The surface covered by the binder joined a helical stretch of the target, a group of aromatic and acidic side chains on and around its strands, and a strand near its C-terminus. The target was a Cupin 2 conserved barrel domain-containing protein from Gammaproteobacteria, and the binder was a nanobody of 118 residues. Every structure and binding outcome described here was computed, not measured.

Target sequence: MSLQNILQTFAVINPNKQVSTEIADSSLYQRLNEDYNSFKGCELVSCYTFDKDWDSWEIHPAGDELVILMSGLVTFVIESGVETRETCLSKPGDYVVVPKGHWHTARLSKSSTVLFITPGEDTQHRSA

Starting nanobody: QVQLVESGGGLVQPGGSLRLSCVASGFSVRFFAMNWFRQAPGKEREFVAGVRALSGTPYYADSVKGRFTVSRDDAKNTVYLQMNSLKPEDTGVYYCKRLLSKQQDALWGQGTQVTVSS

Residues are numbered sequentially along each chain, without an antibody numbering scheme. A script chose the mutations, and each candidate was made from and compared with the best design so far, called the incumbent.

The first candidate changed Ser101 to Asp in the binder's CDR3, where the serine rested against the target's helical Tyr29. The variant was predicted to bind about as well, and the starting design remained the incumbent. Aspartate kept the Tyr29 contact and formed a hydrogen bond to target His125, but lay near the like charge of target Glu58. Elsewhere, binder Phe32 reached Tyr29 while binder Leu99 lost contact with target Arg126. These gains and costs may have cancelled.

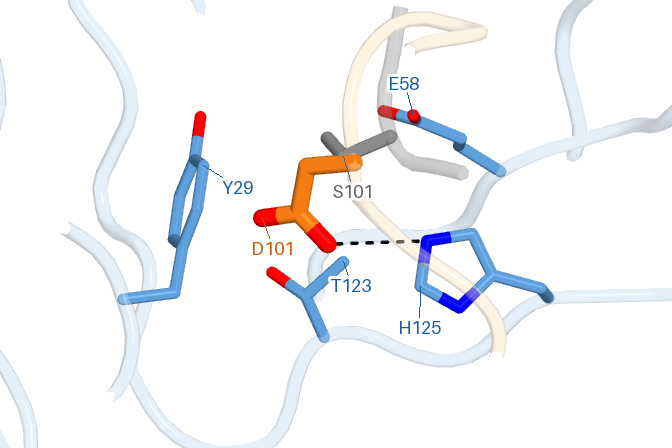
Ser101 to Asp near target Tyr29, Glu58 and His125, with the old side chain in gray, the new one in orange and target residues in blue. These views use one predicted model apiece and draw its polar contacts as dashes; some don't hold up in repeat predictions, and the text doesn't count them.

In CDR1, Phe31 lay against Gln30 and Asn33 of the target's helix. With Phe31 to Tyr, the binder ranked above the incumbent in predicted binding, and the mutation was carried forward. Tyrosine preserved those contacts and extended to target Glu34, making a hydrogen bond, while binder Lys97 gained a hydrogen bond to target Ser127. The added hydroxyl probably suited this polar surface because it offered a donor without sacrificing the ring.

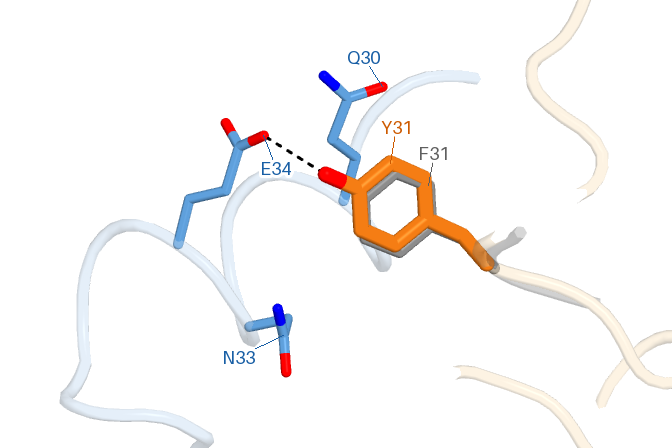
Phe31 to Tyr beside target Gln30, Asn33 and Glu34.

The next mutation, Leu99 to His, replaced a CDR3 side chain that nestled against His125, Arg126 and Ser127 on the target's C-terminal strand. Predicted affinity fell sharply relative to the incumbent. The binder could not be placed reliably, so the new contacts were unknown. A flat, polar imidazole may have been a poor substitute for leucine's branched hydrocarbon.

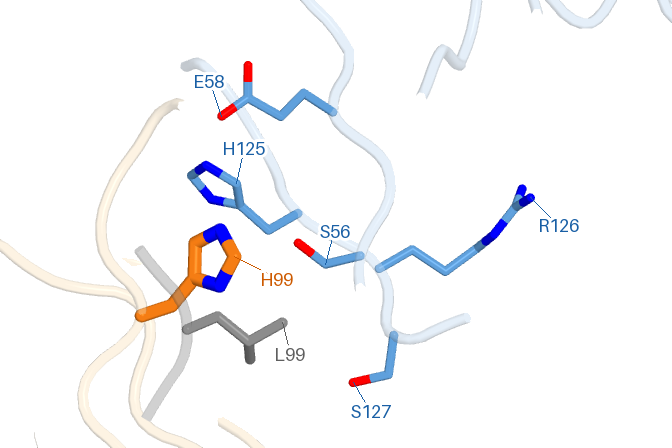
Leu99 to His with target Ser56, Glu58, His125, Arg126 and Ser127.

Leu99 to Ser put a small hydroxyl-bearing residue where leucine had met the same strand. The mutation was expected to weaken the complex and was not kept. No dependable binding geometry emerged, but serine would plausibly have covered much less of the strand than leucine did.

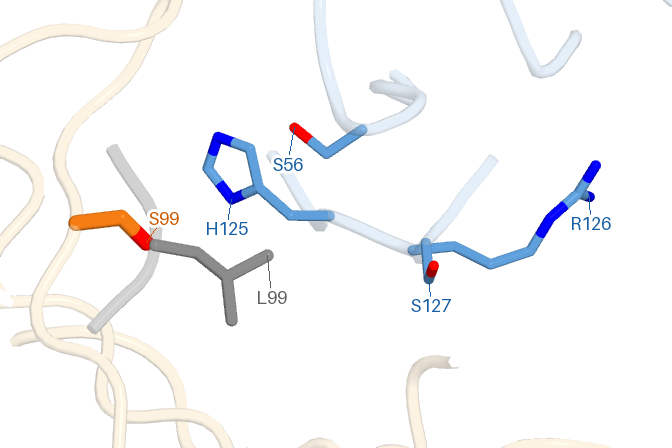
Leu99 to Ser near target Ser56, His125, Arg126 and Ser127.

Another CDR3 candidate changed Lys102 to Phe. The lysine lay among target Tyr48, Phe50, Trp54 and Phe116, formed salt bridges with Glu58 and Glu65, and shared a backbone hydrogen bond with Glu58. The variant was predicted to bind far worse, and its position on the target was uncertain. Although a phenyl ring might seem suited to aromatic neighbours, it was broader than lysine and offered the glutamates no countercharge, either of which could explain the loss.

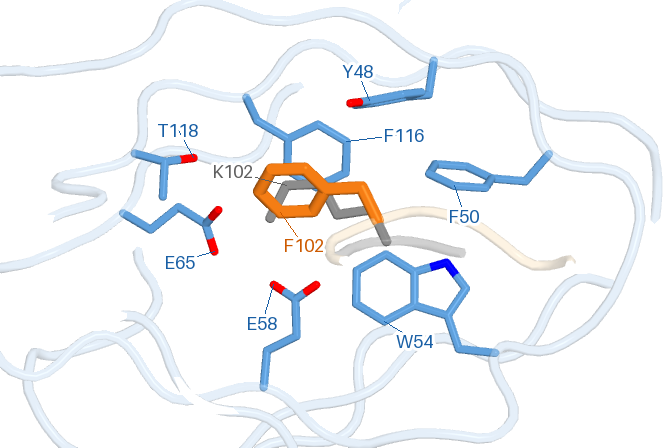
Lys102 to Phe among target Tyr48, Phe50, Trp54, Glu58, Glu65 and Phe116.

Leu99 to Asn exchanged the leucine lying along target His125 to Ser127 for an amide of similar size. With this mutation, the binder was predicted to rank far below the incumbent. The modelling settled on no trustworthy complex. Because asparagine roughly preserves leucine's branching, the result suggested that nonpolar character mattered here as well as shape.

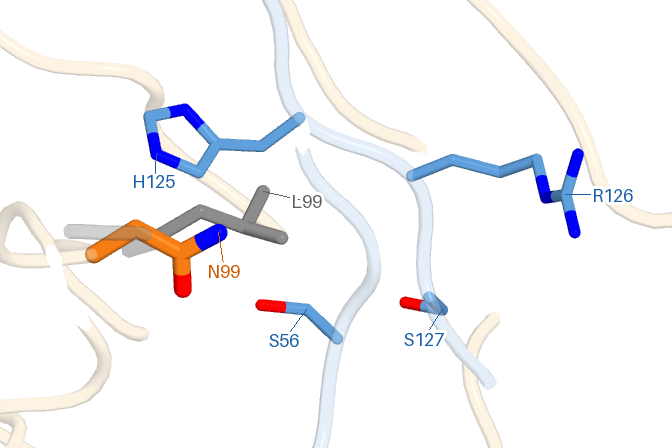
Leu99 to Asn beside target Ser56, His125, Arg126 and Ser127.

Leu99 to Asp introduced a negative charge where leucine had touched target Arg126 and its neighbours on either side. Computed affinity decreased, and leucine stayed. Aspartate contacted target His125 and formed a hydrogen bond to Ser127, but made no salt bridge with Arg126, and binder Asn35 lost its own hydrogen bond to Ser127. The carboxylate thus appeared to give up packing while merely replacing an existing polar interaction.

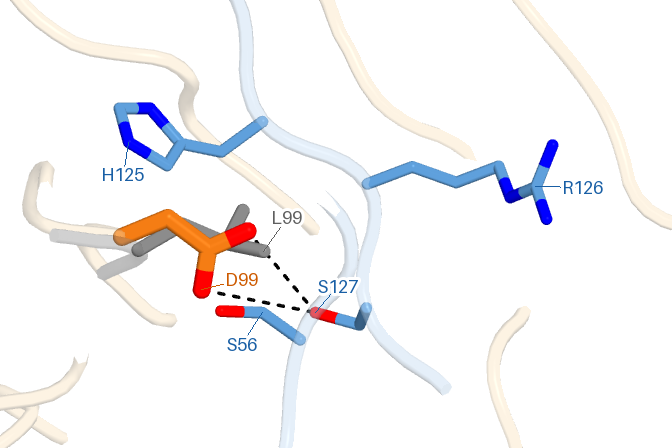
Leu99 to Asp with target Ser56, His125, Arg126 and Ser127.

Leu99 to Gly removed altogether the side chain that rested on the target's C-terminal strand. This was expected to weaken the complex greatly, and the incumbent stood. No reliable arrangement of the partners was found. Lost packing and a more flexible backbone were both plausible causes.

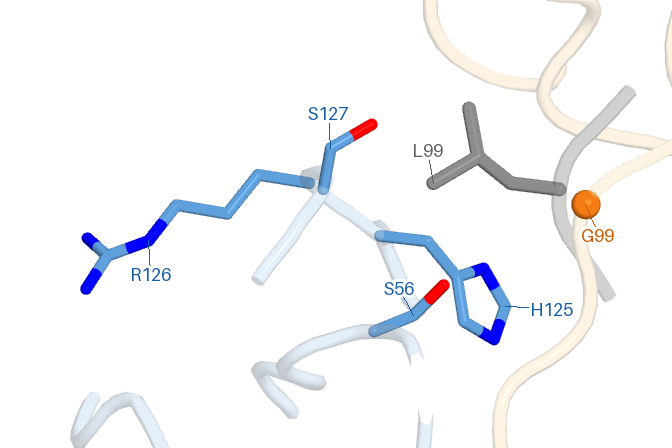
Leu99 to Gly near target Ser56, His125, Arg126 and Ser127.

Farther along CDR3, Asp105 to Leu replaced a residue that formed a salt bridge with Lys52 in a target loop. The variant was predicted to bind worse and was set aside. Leucine found no lasting contact with the target, so the likely cost was the loss of a charge pair with no packing in return.

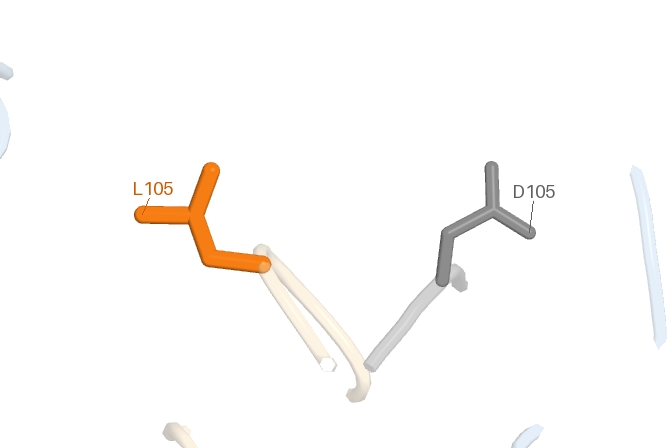
Asp105 to Leu, with the old binder laid onto the new pose and no target residue close enough to be drawn.

The mutation Gln103 to Gly altered a CDR3 residue whose main chain was hydrogen bonded to that of target Asp55. With glycine, the binder ranked above the incumbent in the predictions and took its place. Gly103 only grazed target Trp54, Asp55 and Ser56, but its neighbours adjusted. Binder Lys102 gained a backbone hydrogen bond with Trp54 and binder Gln104 settled against target Tyr48, while binder Ser101 lost a backbone hydrogen bond with target His125. Glycine's conformational freedom may have let the loop seat itself more favorably.

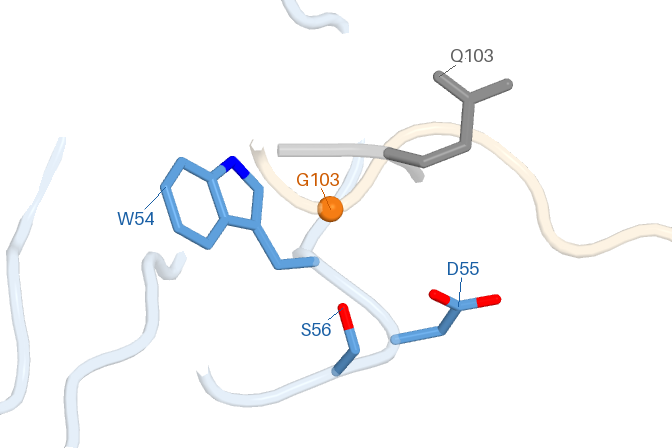
Gln103 to Gly beside target Trp54, Asp55 and Ser56.

Ser101 to His followed. In the new incumbent, the serine touched target Tyr29 and made hydrogen bonds to both Tyr29 and His125. Predicted affinity increased, and histidine was retained. It lay against Tyr29 and His125 without those hydrogen bonds, while binder Lys102 gained a hydrogen bond to target Thr118 and lost its backbone bond with Trp54. The imidazole may have filled the space between the target's rings better than serine while remaining compatible with their polar groups.

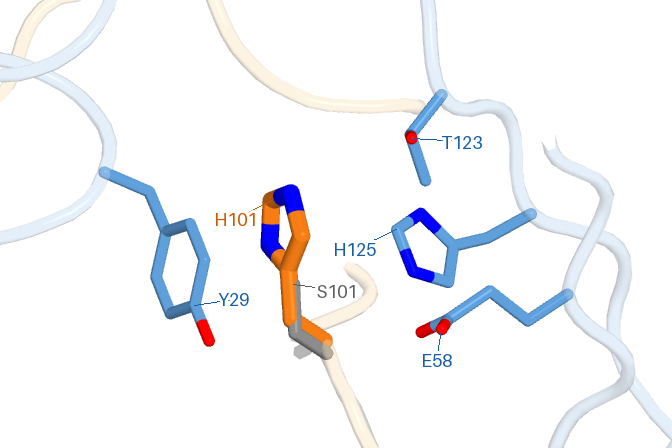
Ser101 to His near target Tyr29, Glu58, Thr123 and His125.

His101 to Leu then placed an aliphatic side chain where the imidazole had met target Tyr29 and His125. The mutation was expected to weaken the complex severely, so histidine remained. Leucine touched the same residues, and backbone hydrogen bonds even formed between binder Lys102 and target Trp54 and between binder Gly103 and target Asp55, although binder Tyr31 lost contact with Glu34. These contacts did not explain so large a decline. The site may have preferred histidine's flatness or polarity.

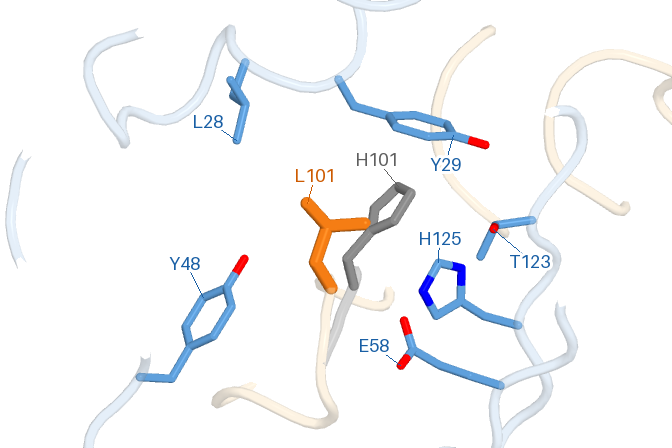
His101 to Leu among target Leu28, Tyr29, Tyr48, Glu58 and His125.

Lys102 to Met replaced the lysine that ran through the target's aromatic cluster and engaged Glu58, Glu65 and now Thr118. The variant was predicted to bind far worse, with no credible placement on the target. Methionine offered a similarly slender, flexible chain without the charge, which pointed to the ammonium group as an important part of this interaction.

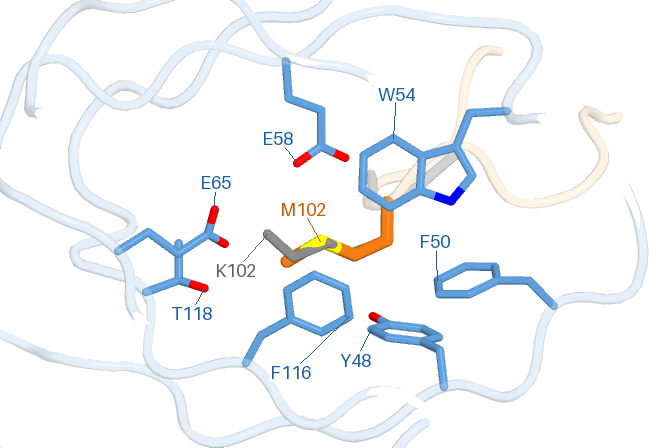
Lys102 to Met among target Tyr48, Phe50, Trp54, Glu58, Glu65 and Thr118.

In CDR2, Arg52 leaned on target Gln124. With Arg52 to Gly, the binder was predicted to rank above the incumbent, and the mutation was adopted. Glycine made only glancing contact with Gln124, and no new interaction accounted for the gain. Removing a long, charged side chain may have eased crowding or reduced the cost of shedding water on binding.

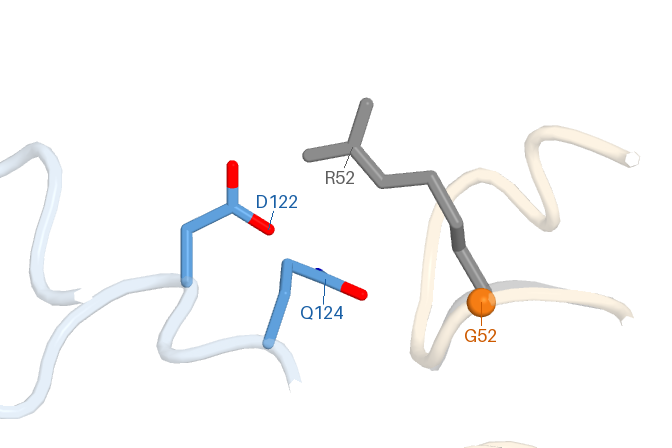
Arg52 to Gly beside target Asp122 and Gln124.

Lys102 to Arg changed the cationic group that paired with target Glu58 and Glu65 amid the aromatic residues. Modelled affinity dropped steeply relative to the incumbent, and lysine was kept. Arginine nevertheless preserved the salt bridges, the aromatic contacts and the hydrogen bond to Thr118. It added a backbone hydrogen bond with Trp54 and lost only the packing against Glu58, so the contacts gave little explanation. The wider guanidinium group may have fitted with strain in a space suited to lysine.

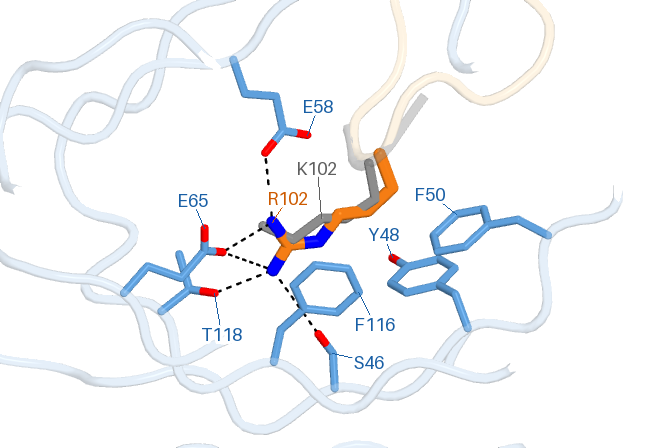
Lys102 to Arg among target Tyr48, Phe50, Glu58, Glu65, Phe116 and Thr118.

Leu54 to Asn altered a CDR2 residue that only brushed target Asn33 and Asp122. The mutation was expected to leave the strength of the complex about unchanged and was not carried forward. Asparagine formed a hydrogen bond to Asn33, and binder Phe32 came against target Tyr29. At such a lightly engaged position, the new bond was probably worth little more than the bonds to water that it replaced.

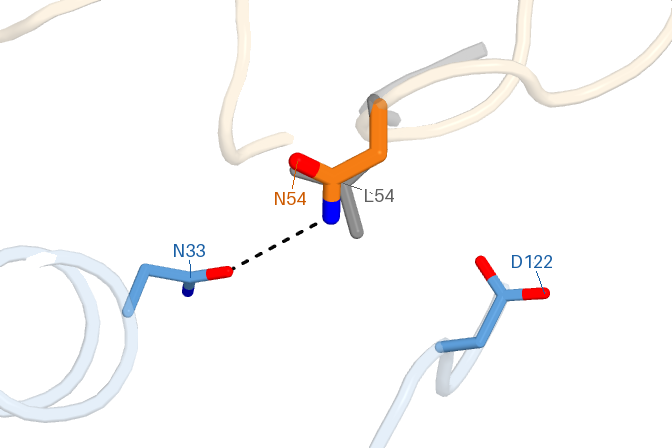
Leu54 to Asn near target Asn33 and Asp122.

In CDR1, Asn35 to Lys replaced a short amide that was hydrogen bonded to target Ser127. The variant was predicted to bind far worse and yielded no well-defined complex. Lysine may have been too long for the site, and its charge could have been unwelcome near target Arg126.

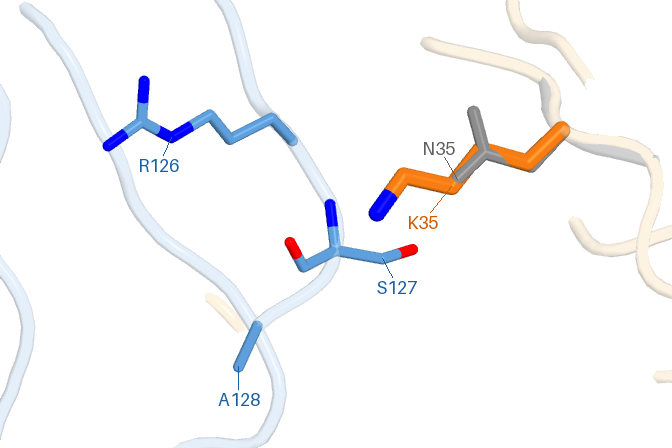
Asn35 to Lys, with the variant laid onto the earlier design's pose beside target Arg126, Ser127 and Ala128.

The best design overall combined Phe31 to Tyr, Arg52 to Gly, Ser101 to His and Gln103 to Gly. It was predicted to bind far better than the starting nanobody, and its interface was modelled with confidence.

Final nanobody: QVQLVESGGGLVQPGGSLRLSCVASGFSVRYFAMNWFRQAPGKEREFVAGVGALSGTPYYADSVKGRFTVSRDDAKNTVYLQMNSLKPEDTGVYYCKRLLHKGQDALWGQGTQVTVSS

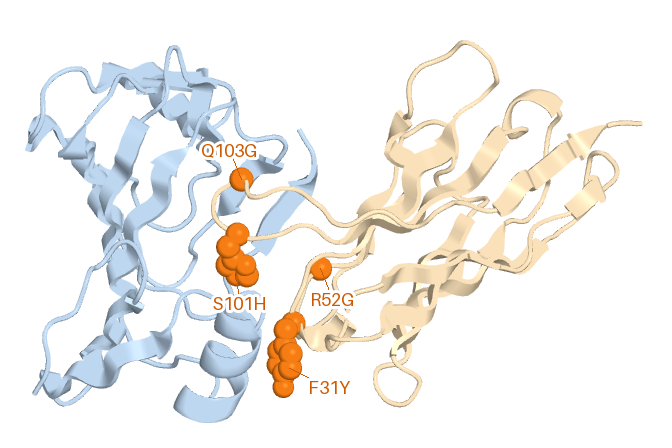
The whole final complex, with the target in pale blue, the binder in pale orange and the side chains that differ from the start as orange spheres.

Against this target, the predictions favored an interface built around the binder's CDR3. Lys102 supplied a slender chain for target Tyr48, Phe50, Trp54 and Phe116, and a compact positive charge for Glu58 and Glu65. Leu99 provided nonpolar cover for the C-terminal strand, His101 set a polar ring against target Tyr29 and His125, and Asp105 paired with target Lys52. In CDR1, the short amide of Asn35 suited target Ser127, and Tyr31 was preferred to phenylalanine against the helix, although its hydrogen bond to Glu34 was absent from the final model. Glycine was favored at binder positions 52 and 103, where room or flexibility seemed to be worth more than a long side chain.

The predictions argued against phenylalanine, methionine or even arginine at binder position 102, polar residues or glycine at 99, leucine at 101 or 105, and lysine at 35. They favored side chains matched to their sites in size, shape and charge together, and an added hydrogen bond did not by itself ensure a gain.